# Varying a nanobody against 5-hydroxyisourate hydrolase

The target is 5-hydroxyisourate hydrolase, an enzyme of uric acid breakdown. The modelled binding site spans several of its strands and the neighbouring loops.

Target sequence: MGLSTHVLDTMHGGPAAGMEVALFTTEGDAATLVRRFTLNADGRSDGPLYDNSTLKTGTYRLVFDVAGYFKARGVALPEPNFLNKVSLDFGVAHADQHYHVPLLVSPWSYSTYRGS

Starting nanobody (VHH): QVQLVESGGGLVQAGGSLRLSCAASGRDLNIVFLGWYRQAPGKQRELVAAIIGGTKKFYGDFVKGRFTISRGNAKNTVYLQMNSLSVEDTAVYYCAALLSQPDPDDPGIRVMRLYWGQGTQVTVSS

Predicted complex (target, then binder):
Amino acid sequence: MGLSTHVLDTMHGGPAAGMEVALFTTEGDAATLVRRFTLNADGRSDGPLYDNSTLKTGTYRLVFDVAGYFKARGVALPEPNFLNKVSLDFGVAHADQHYHVPLLVSPWSYSTYRGS
Amino acid sequence: QVQLVESGGGLVQAGGSLRLSCAASGRDLNIVFLGWYRQAPGKQRELVAAIIGGTKKFYGDFVKGRFTISRGNAKNTVYLQMNSLSVEDTAVYYCAALLSQPDPDDPGIRVMRLYWGQGTQVTVSS
């Protein structure tokens, strides 16, 4: 139970190690930062973003610094970048379930799905 | 226990065509992504083509309409039709599958795991 993410760099076929991510709770148009973190060597957080007892029903946002990641990998990107940051707004309806929110990303496209 | 079986590589003259196939096998396959990467000597591995979510197709920029990925009638099978091949297409072509699987350390969490075939050589002669 809890919240997790995992990012695959589809351009290179591997985990997006070192990408910067921010997690927010949201209410209407307002967002409150919960934490910032850097993806580890497996392209994940170093632990659950929420443990089993702290995830609550509500709405959330994950913001992925996609352009920063690809620039750090040495990819030449146009100015301005097509994708800069990628935001995923999602809902948690059942706080007793685990929510896995993955991202598949290249400089020009992304995909997500509920992985749990 | 997840296996990717490739076939269809070989030697072909420039301007010619090849058709690659890949079949994924194993238990409880929840494939998010199935497709092809290639790697020429001294170069980074690059995406050739993939099907994501069973329907959305992606192609590397170098493909320029020459290659077509398609699903087979058999589940978990994709084909890569490669037309108008040039010497620059010479590489090892790898099938890759991204699966959503239970985490062995926390089975209530499903994680993405990338699996690779052994690769099939495509050589384009001038």
């Amino acid at each position: 139970m809890g919240l997790s993410t995992h990012v695959l760099d589809t351009m290179h076929g591997g985990p997006a190690a070192g990408m910067e991510v921010a997690l927010f709770t949201t209410e209407g148009d307002a967002a409150t930062l919960v934490r910032r973190f850097t993806l580890n060597a497996d392209g994940r957080s170093d632990g659950p973003l929420y443990d089993n007892s702290t995830l609550k029903t509500g709405t959330y946002r994950l913001v992925f610094d996609v352009a920063g990641y690809f620039k750090a990998r040495g990819v030449a990107l146009p100015e301005p970048n097509f994708l800069n940051k990628v935001s995923l707004d999602f809902g948690v309806a059942h706080a007793d379930q685990h929510y896995h929110v993955p991202l598949l990303v290249s400089p020009w496209s992304y995909s997500t799905y509920r992985g749990s | 226990q997840v296996q990717l079986v490739e076939s269809g590589g070989g030697l072909v003259q420039a301007g010619g065509s090849l058709r690659l196939s890949c079949a994924a096998s194993g238990r409880d396959l929840n494939i998010v992504f199935l497709g092809w990467y290639r790697q020429a000597p001294g170069k980074q591995r690059e995406l050739v083509a993939a099907i994501i979510g069973g329907t959305k197709k992606f192609y590397g920029d170098f493909v320029k309409g020459r290659f077509t990925i398609s699903r087979g009638n058999a589940k978990n099978t994709v084909y890569l039709q490669m037309n108008s091949l040039s010497v620059e297409d010479t590489a090892v072509y790898y099938c890759a599958a991204l699966l959503s699987q239970p985490d062995p350390d926390d089975p209530g969490i499903r994680v993405m795991r990338l699996y690779w075939g052994q690769g099939t050589q495509v050589t384009v002669s001038s």

Residues are numbered sequentially along each chain, without an antibody numbering scheme. Every structure and outcome here comes from computational prediction, and none is measured.

## Trial 1

The starting design has no reliable placement on the target, so its contacts are unknown. What follows from changing the binder's leucine 114 to phenylalanine, in CDR3?

Predicted affinity rises sharply, and the variant becomes the running best. Phe114 lies against the target's Leu8, Gly13 and Gly14. Glycines leave the backbone exposed, which probably suits a flat ring.

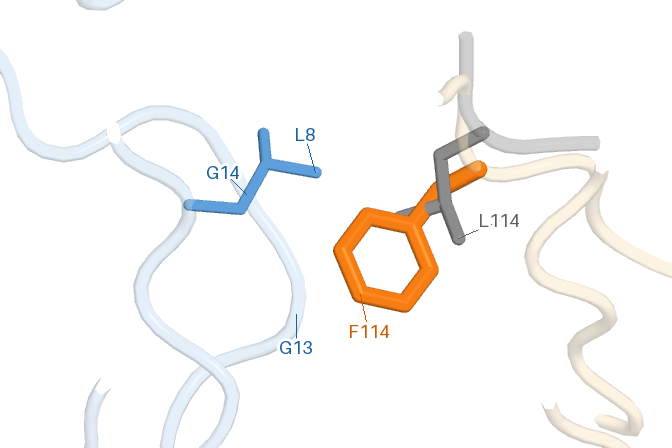
Leucine 114 to phenylalanine, with the old side chain gray, the new one orange, and target Leu8, Gly13 and Gly14 blue. Each close-up shows one of several predicted models, with close polar atoms joined by dashes; the discussion ignores those that don't recur across predictions.

## Trial 2

With Phe114 covering that leucine and glycine patch, how does changing phenylalanine 114 to tryptophan fare?

The variant is predicted to bind worse, so phenylalanine stays. Trp114 keeps the glycines but loses the target's Leu8, and contacts shift at the binder's Gln44 and Met112. The larger ring may fit the patch less well.

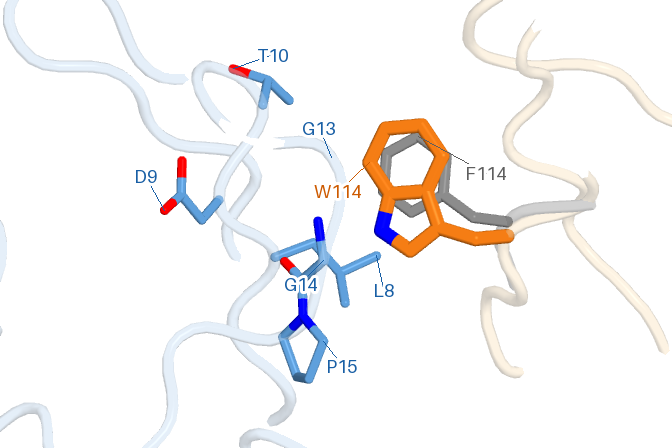
Phenylalanine 114 to tryptophan, near target Leu8, Gly13 and Gly14.

## Trial 3

The binder's Leu98, in CDR3, rests against the target's Leu8 and Leu104. What does changing leucine 98 to lysine do?

This design is expected to be a far weaker binder and is set aside. It has no dependable modelled pose from which to read contacts. A likely cause is the cost of burying a charge between hydrophobic side chains.

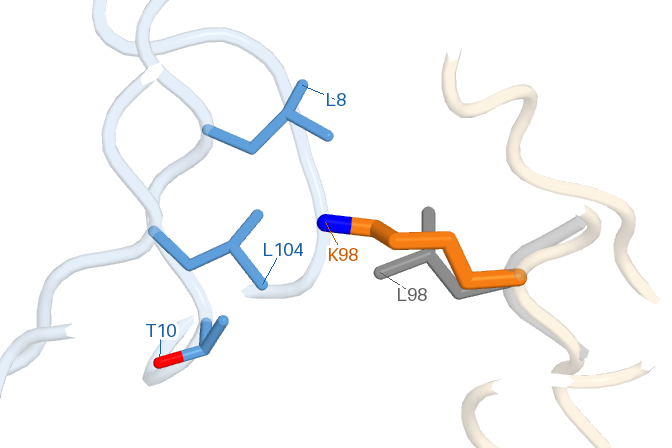
Leucine 98 to lysine, superimposed on the earlier design's pose, with target Leu8, Thr10 and Leu104.

## Trial 4

Against those same target leucines, what about changing leucine 98 to phenylalanine?

Predicted affinity falls, and the running best stands. Phe98 touches both leucines and the target's His6, but the nanobody shifts, gaining contacts elsewhere while its Gln44 loses the target's His6-neighbouring loop residue His12 and also Arg73. The ring may be too bulky here.

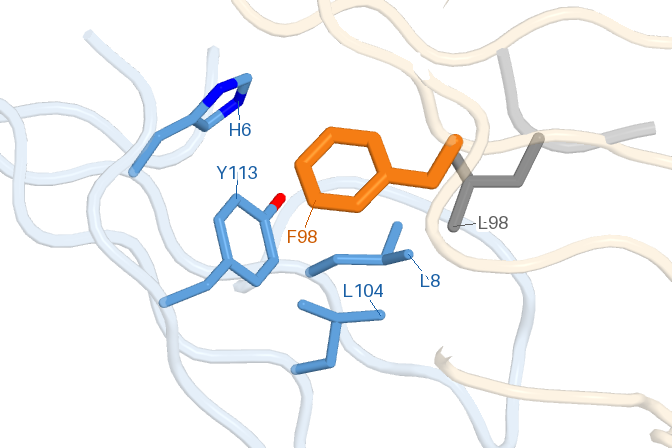
Leucine 98 to phenylalanine, with target His6, Leu8, Leu104 and Tyr113.

## Trial 5

Gly53, in CDR2, makes no consistent contact with the target. What happens on changing glycine 53 to leucine?

The variant is predicted to bind better, and the change is carried forward. Leu53 and the binder's Val32 now meet the target's Tyr113. The binder's Arg110 and Val111 also gain contacts, while its Gln44 loses some. Covering the tyrosine ring with a hydrophobic side chain plausibly drives the gain.

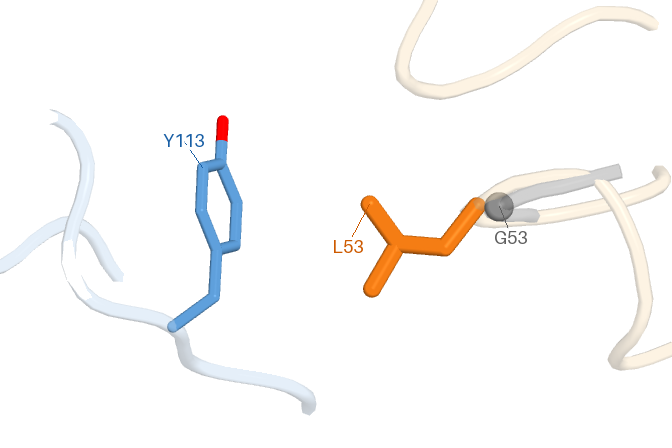
Glycine 53 to leucine, with the old binder superimposed on the new pose, beside target Tyr113.

## Trial 6

The binder's Phe114 still covers the target's Leu8, Gly13 and Gly14. What comes of changing phenylalanine 114 to asparagine?

Predicted affinity falls steeply, and the change is dropped. The nanobody can no longer be placed with confidence. A small polar amide probably cannot replace the ring's broad nonpolar surface.

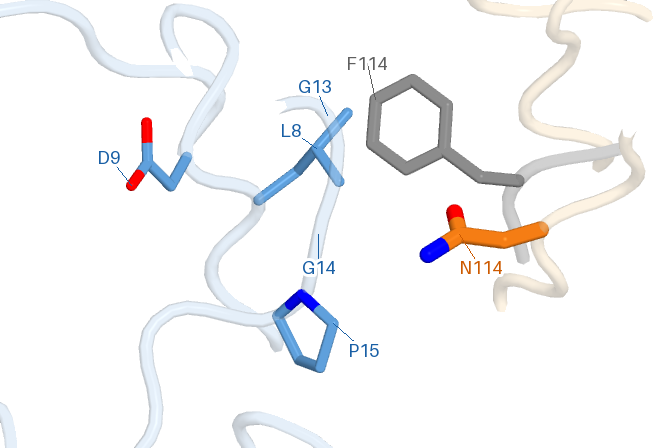
Phenylalanine 114 to asparagine, near target Leu8, Gly13 and Gly14.

## Trial 7

Now that the binder carries Leu53, how does changing phenylalanine 114 to tryptophan fare on the same patch?

The result is again expected to be a weaker binder, and phenylalanine remains. This time Trp114 keeps the target's Leu8 and both glycines, and adds a hydrogen bond to the Gly14 backbone. These contacts do not explain the decline, and losing Leu8 cannot account for both tryptophan results.

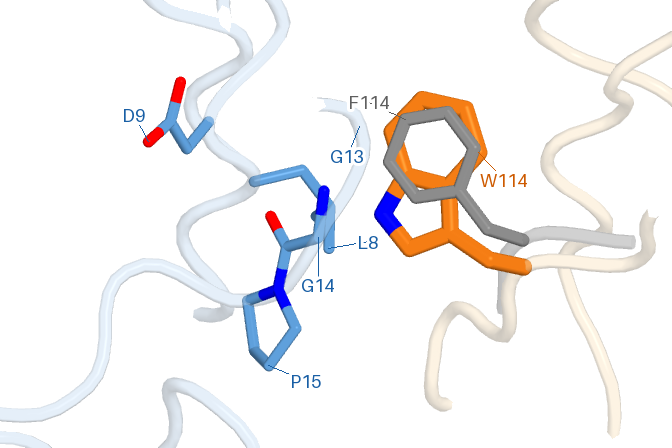
Phenylalanine 114 to tryptophan, with target Leu8, Asp9, Gly13, Gly14 and Pro15.

## Trial 8

Phe58, in CDR2, leans on the target's Ser109. What is the effect of changing phenylalanine 58 to glutamate?

Predicted affinity rises, giving a new running best. Glu58 hydrogen-bonds to the target's Ser106, and the binder's Lys56 gains hydrogen bonds to the target's Ser109, Ser111 and Tyr110 backbone. This hydroxyl-rich surface seems to prefer polar partners to an aromatic ring.

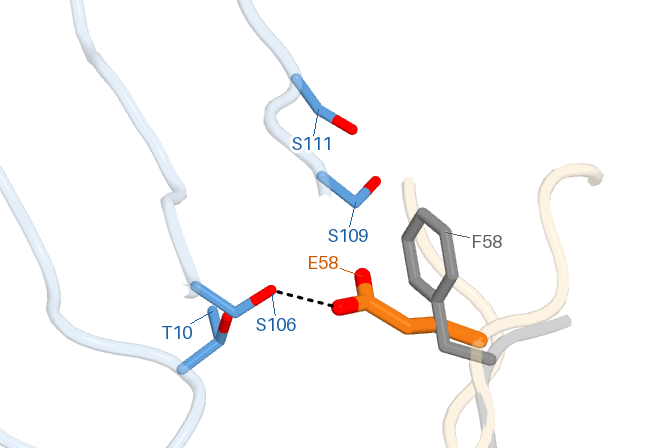
Phenylalanine 58 to glutamate, with target Thr10, Ser106, Ser109 and Ser111.

## Trial 9

Met112, in CDR3, nestles among the target's His6, Leu8, Pro102 and Leu104, and its backbone hydrogen-bonds to His6. What does changing methionine 112 to serine do?

The variant is predicted to bind worse, so methionine is retained. Ser112 hydrogen-bonds to the target's Tyr113 but keeps only Leu8 of the former partners, and the binder's Asp61 and Val111 also lose interactions. Serine is probably too short to fill this space.

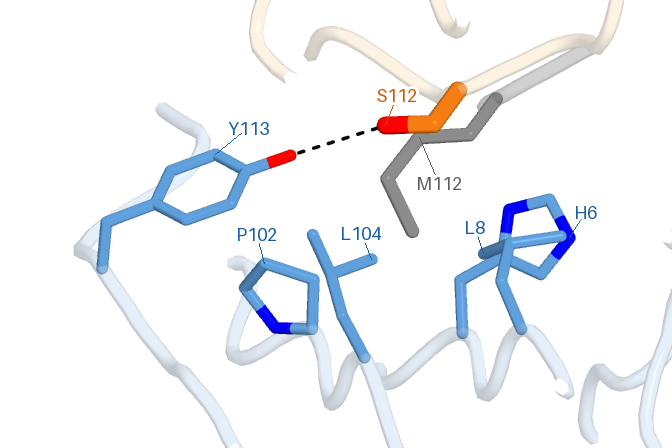
Methionine 112 to serine, with target His6, Leu8, Pro102, Leu104 and Tyr113.

## Trial 10

Arg110, in CDR3, hydrogen-bonds through its backbone to the target's His100. What follows from changing arginine 110 to asparagine?

Predicted affinity stays about the same, and arginine is kept. Asn110 preserves the backbone bond and adds a hydrogen bond to the target's Ser116, while the binder's Asp61 loses its bond to the target's Trp108. The gain and loss may offset each other, or both may matter little.

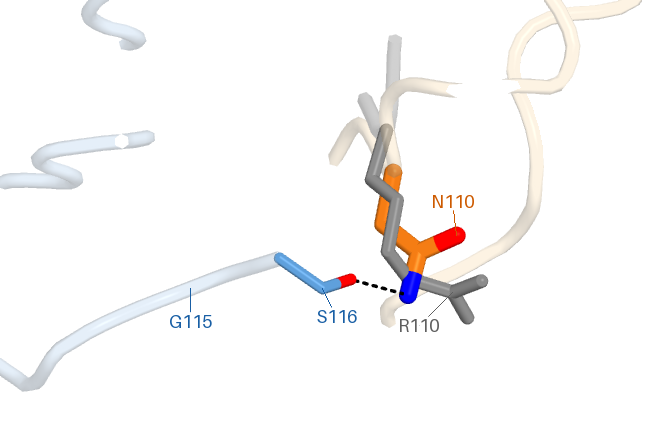
Arginine 110 to asparagine, with target Gly115 and Ser116.

## Trial 11

Given that same backbone bond to the target's His100, what about changing arginine 110 to leucine?

This variant is expected to bind about as well, leaving the running best in place. Leu110 keeps the bond, which suggests that the main chain matters more here than the side chain.

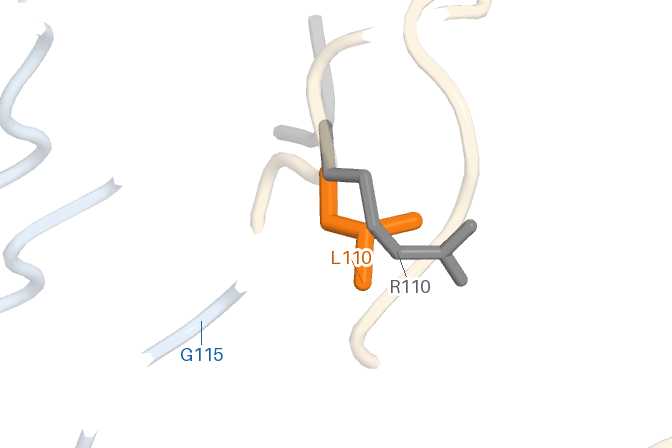
Arginine 110 to leucine, beside target Gly115.

## Trial 12

Val32, in CDR1, only grazes the target's Leu104 and Tyr113. How does changing valine 32 to histidine turn out?

The design is predicted to bind worse and is discarded. His32 presses against Tyr113 and hydrogen-bonds to it, and the binder's Ser100 and Arg110 reach the target's Ser116. However, hydrogen bonds to the target's His100 and Trp108 disappear. The larger, more polar residue may unsettle the wider interface.

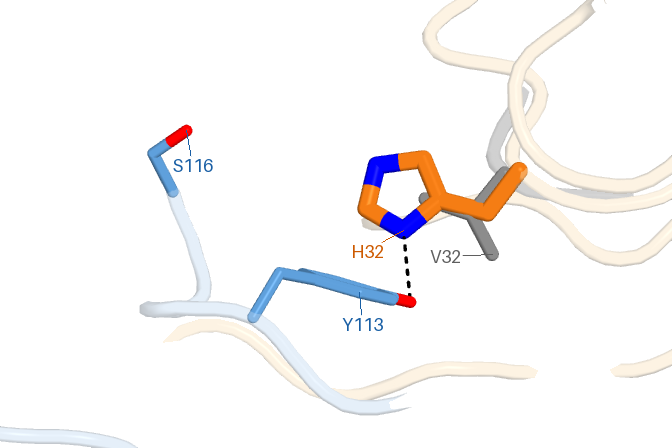
Valine 32 to histidine, with target Tyr113 and Ser116.

## Trial 13

Gly108, in CDR3, just brushes the target's His98. What happens on changing glycine 108 to threonine?

Predicted affinity hardly moves, and glycine stays. Thr108 makes only glancing contact with the target's Met1 and His98, so the position is probably peripheral.

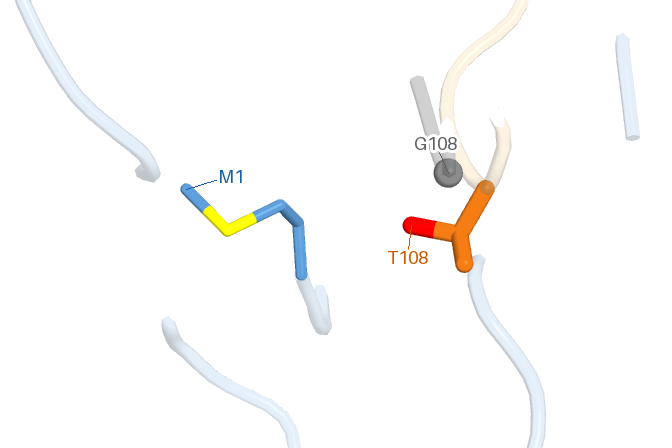
Glycine 108 to threonine, beside target Met1.

## Trial 14

Arg113, in CDR3, forms a salt bridge with the target's Asp42 but sits near the target's like-charged Arg44. What does changing arginine 113 to tyrosine do?

Binding is predicted to be much the same, so the change is not adopted. The tyrosine lightly touches both target residues. Removing an attraction and a repulsion together may leave little net effect.

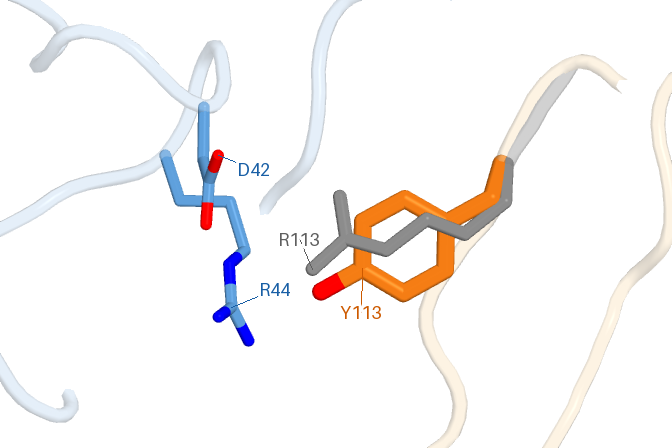
Arginine 113 to tyrosine, with target Asp42 and Arg44.

## Trial 15

The binder's Leu98 still contacts the target's Leu8 and Leu104. What comes of changing leucine 98 to valine?

The variant is expected to be a stronger binder and becomes the running best. Val98 touches only Leu8, and the binder's Asp61 loses its hydrogen bond to the target's Trp108, so the contacts do not explain the gain. Given the lysine and phenylalanine results, a compact hydrophobic residue may simply fit most easily.

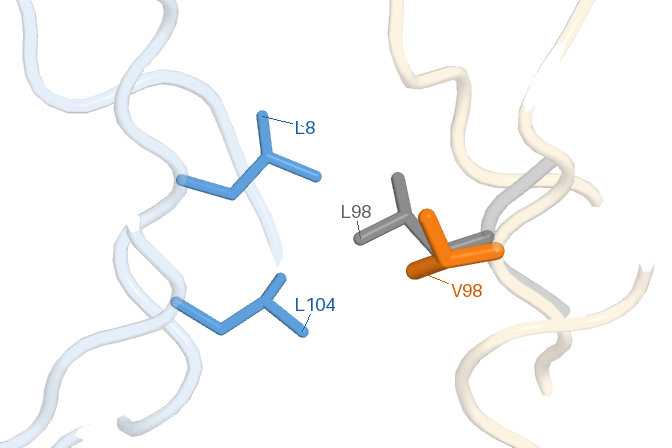
Leucine 98 to valine, with target Leu8 and Leu104.

## The overall best design

The best design combines leucine 114 to phenylalanine, glycine 53 to leucine, phenylalanine 58 to glutamate and leucine 98 to valine. It is predicted to bind far better than the start, with a confidently modelled interface.

Final sequence: QVQLVESGGGLVQAGGSLRLSCAASGRDLNIVFLGWYRQAPGKQRELVAAIILGTKKEYGDFVKGRFTISRGNAKNTVYLQMNSLSVEDTAVYYCAAVLSQPDPDDPGIRVMRFYWGQGTQVTVSS

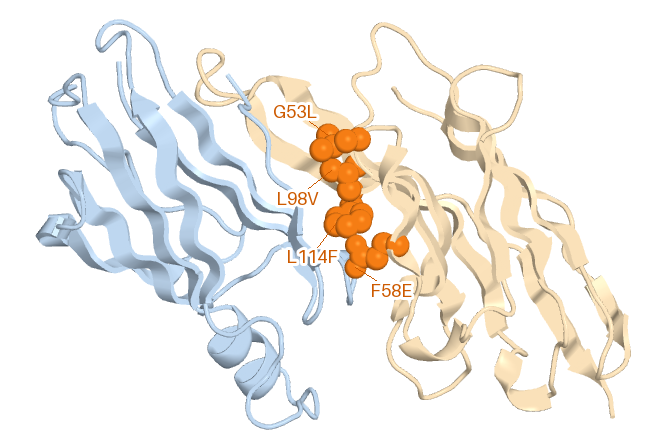
The final complex, with the target pale blue, the binder pale orange, and side chains that differ from the start as orange spheres.

## What this target wants from a binder

The predictions favor a hydrophobic core around the target's Leu8. On the binder, this means phenylalanine at 114 lying over the target's glycines, a long nonpolar side chain such as methionine at 112, and a compact one such as valine at 98.

Beside this core, they favor leucine at binder position 53 and valine at 32 against the target's Tyr113, with polar Glu58 and Lys56 facing the target's serines. The binder's framework residues Tyr37, Arg45 and Leu47 also hydrogen-bond to the target's backbone at Thr10, Gly13 and Met11, respectively, though no trial tests them. Binder positions 108, 110 and 113 tolerate the changes tried.

The predictions argue against lysine or a bulky ring at binder position 98, tryptophan or asparagine at 114, serine at 112 and histidine at 32. Several of these add a contact and still lower predicted affinity, so matching size and polarity to each patch appears to matter more than adding contacts.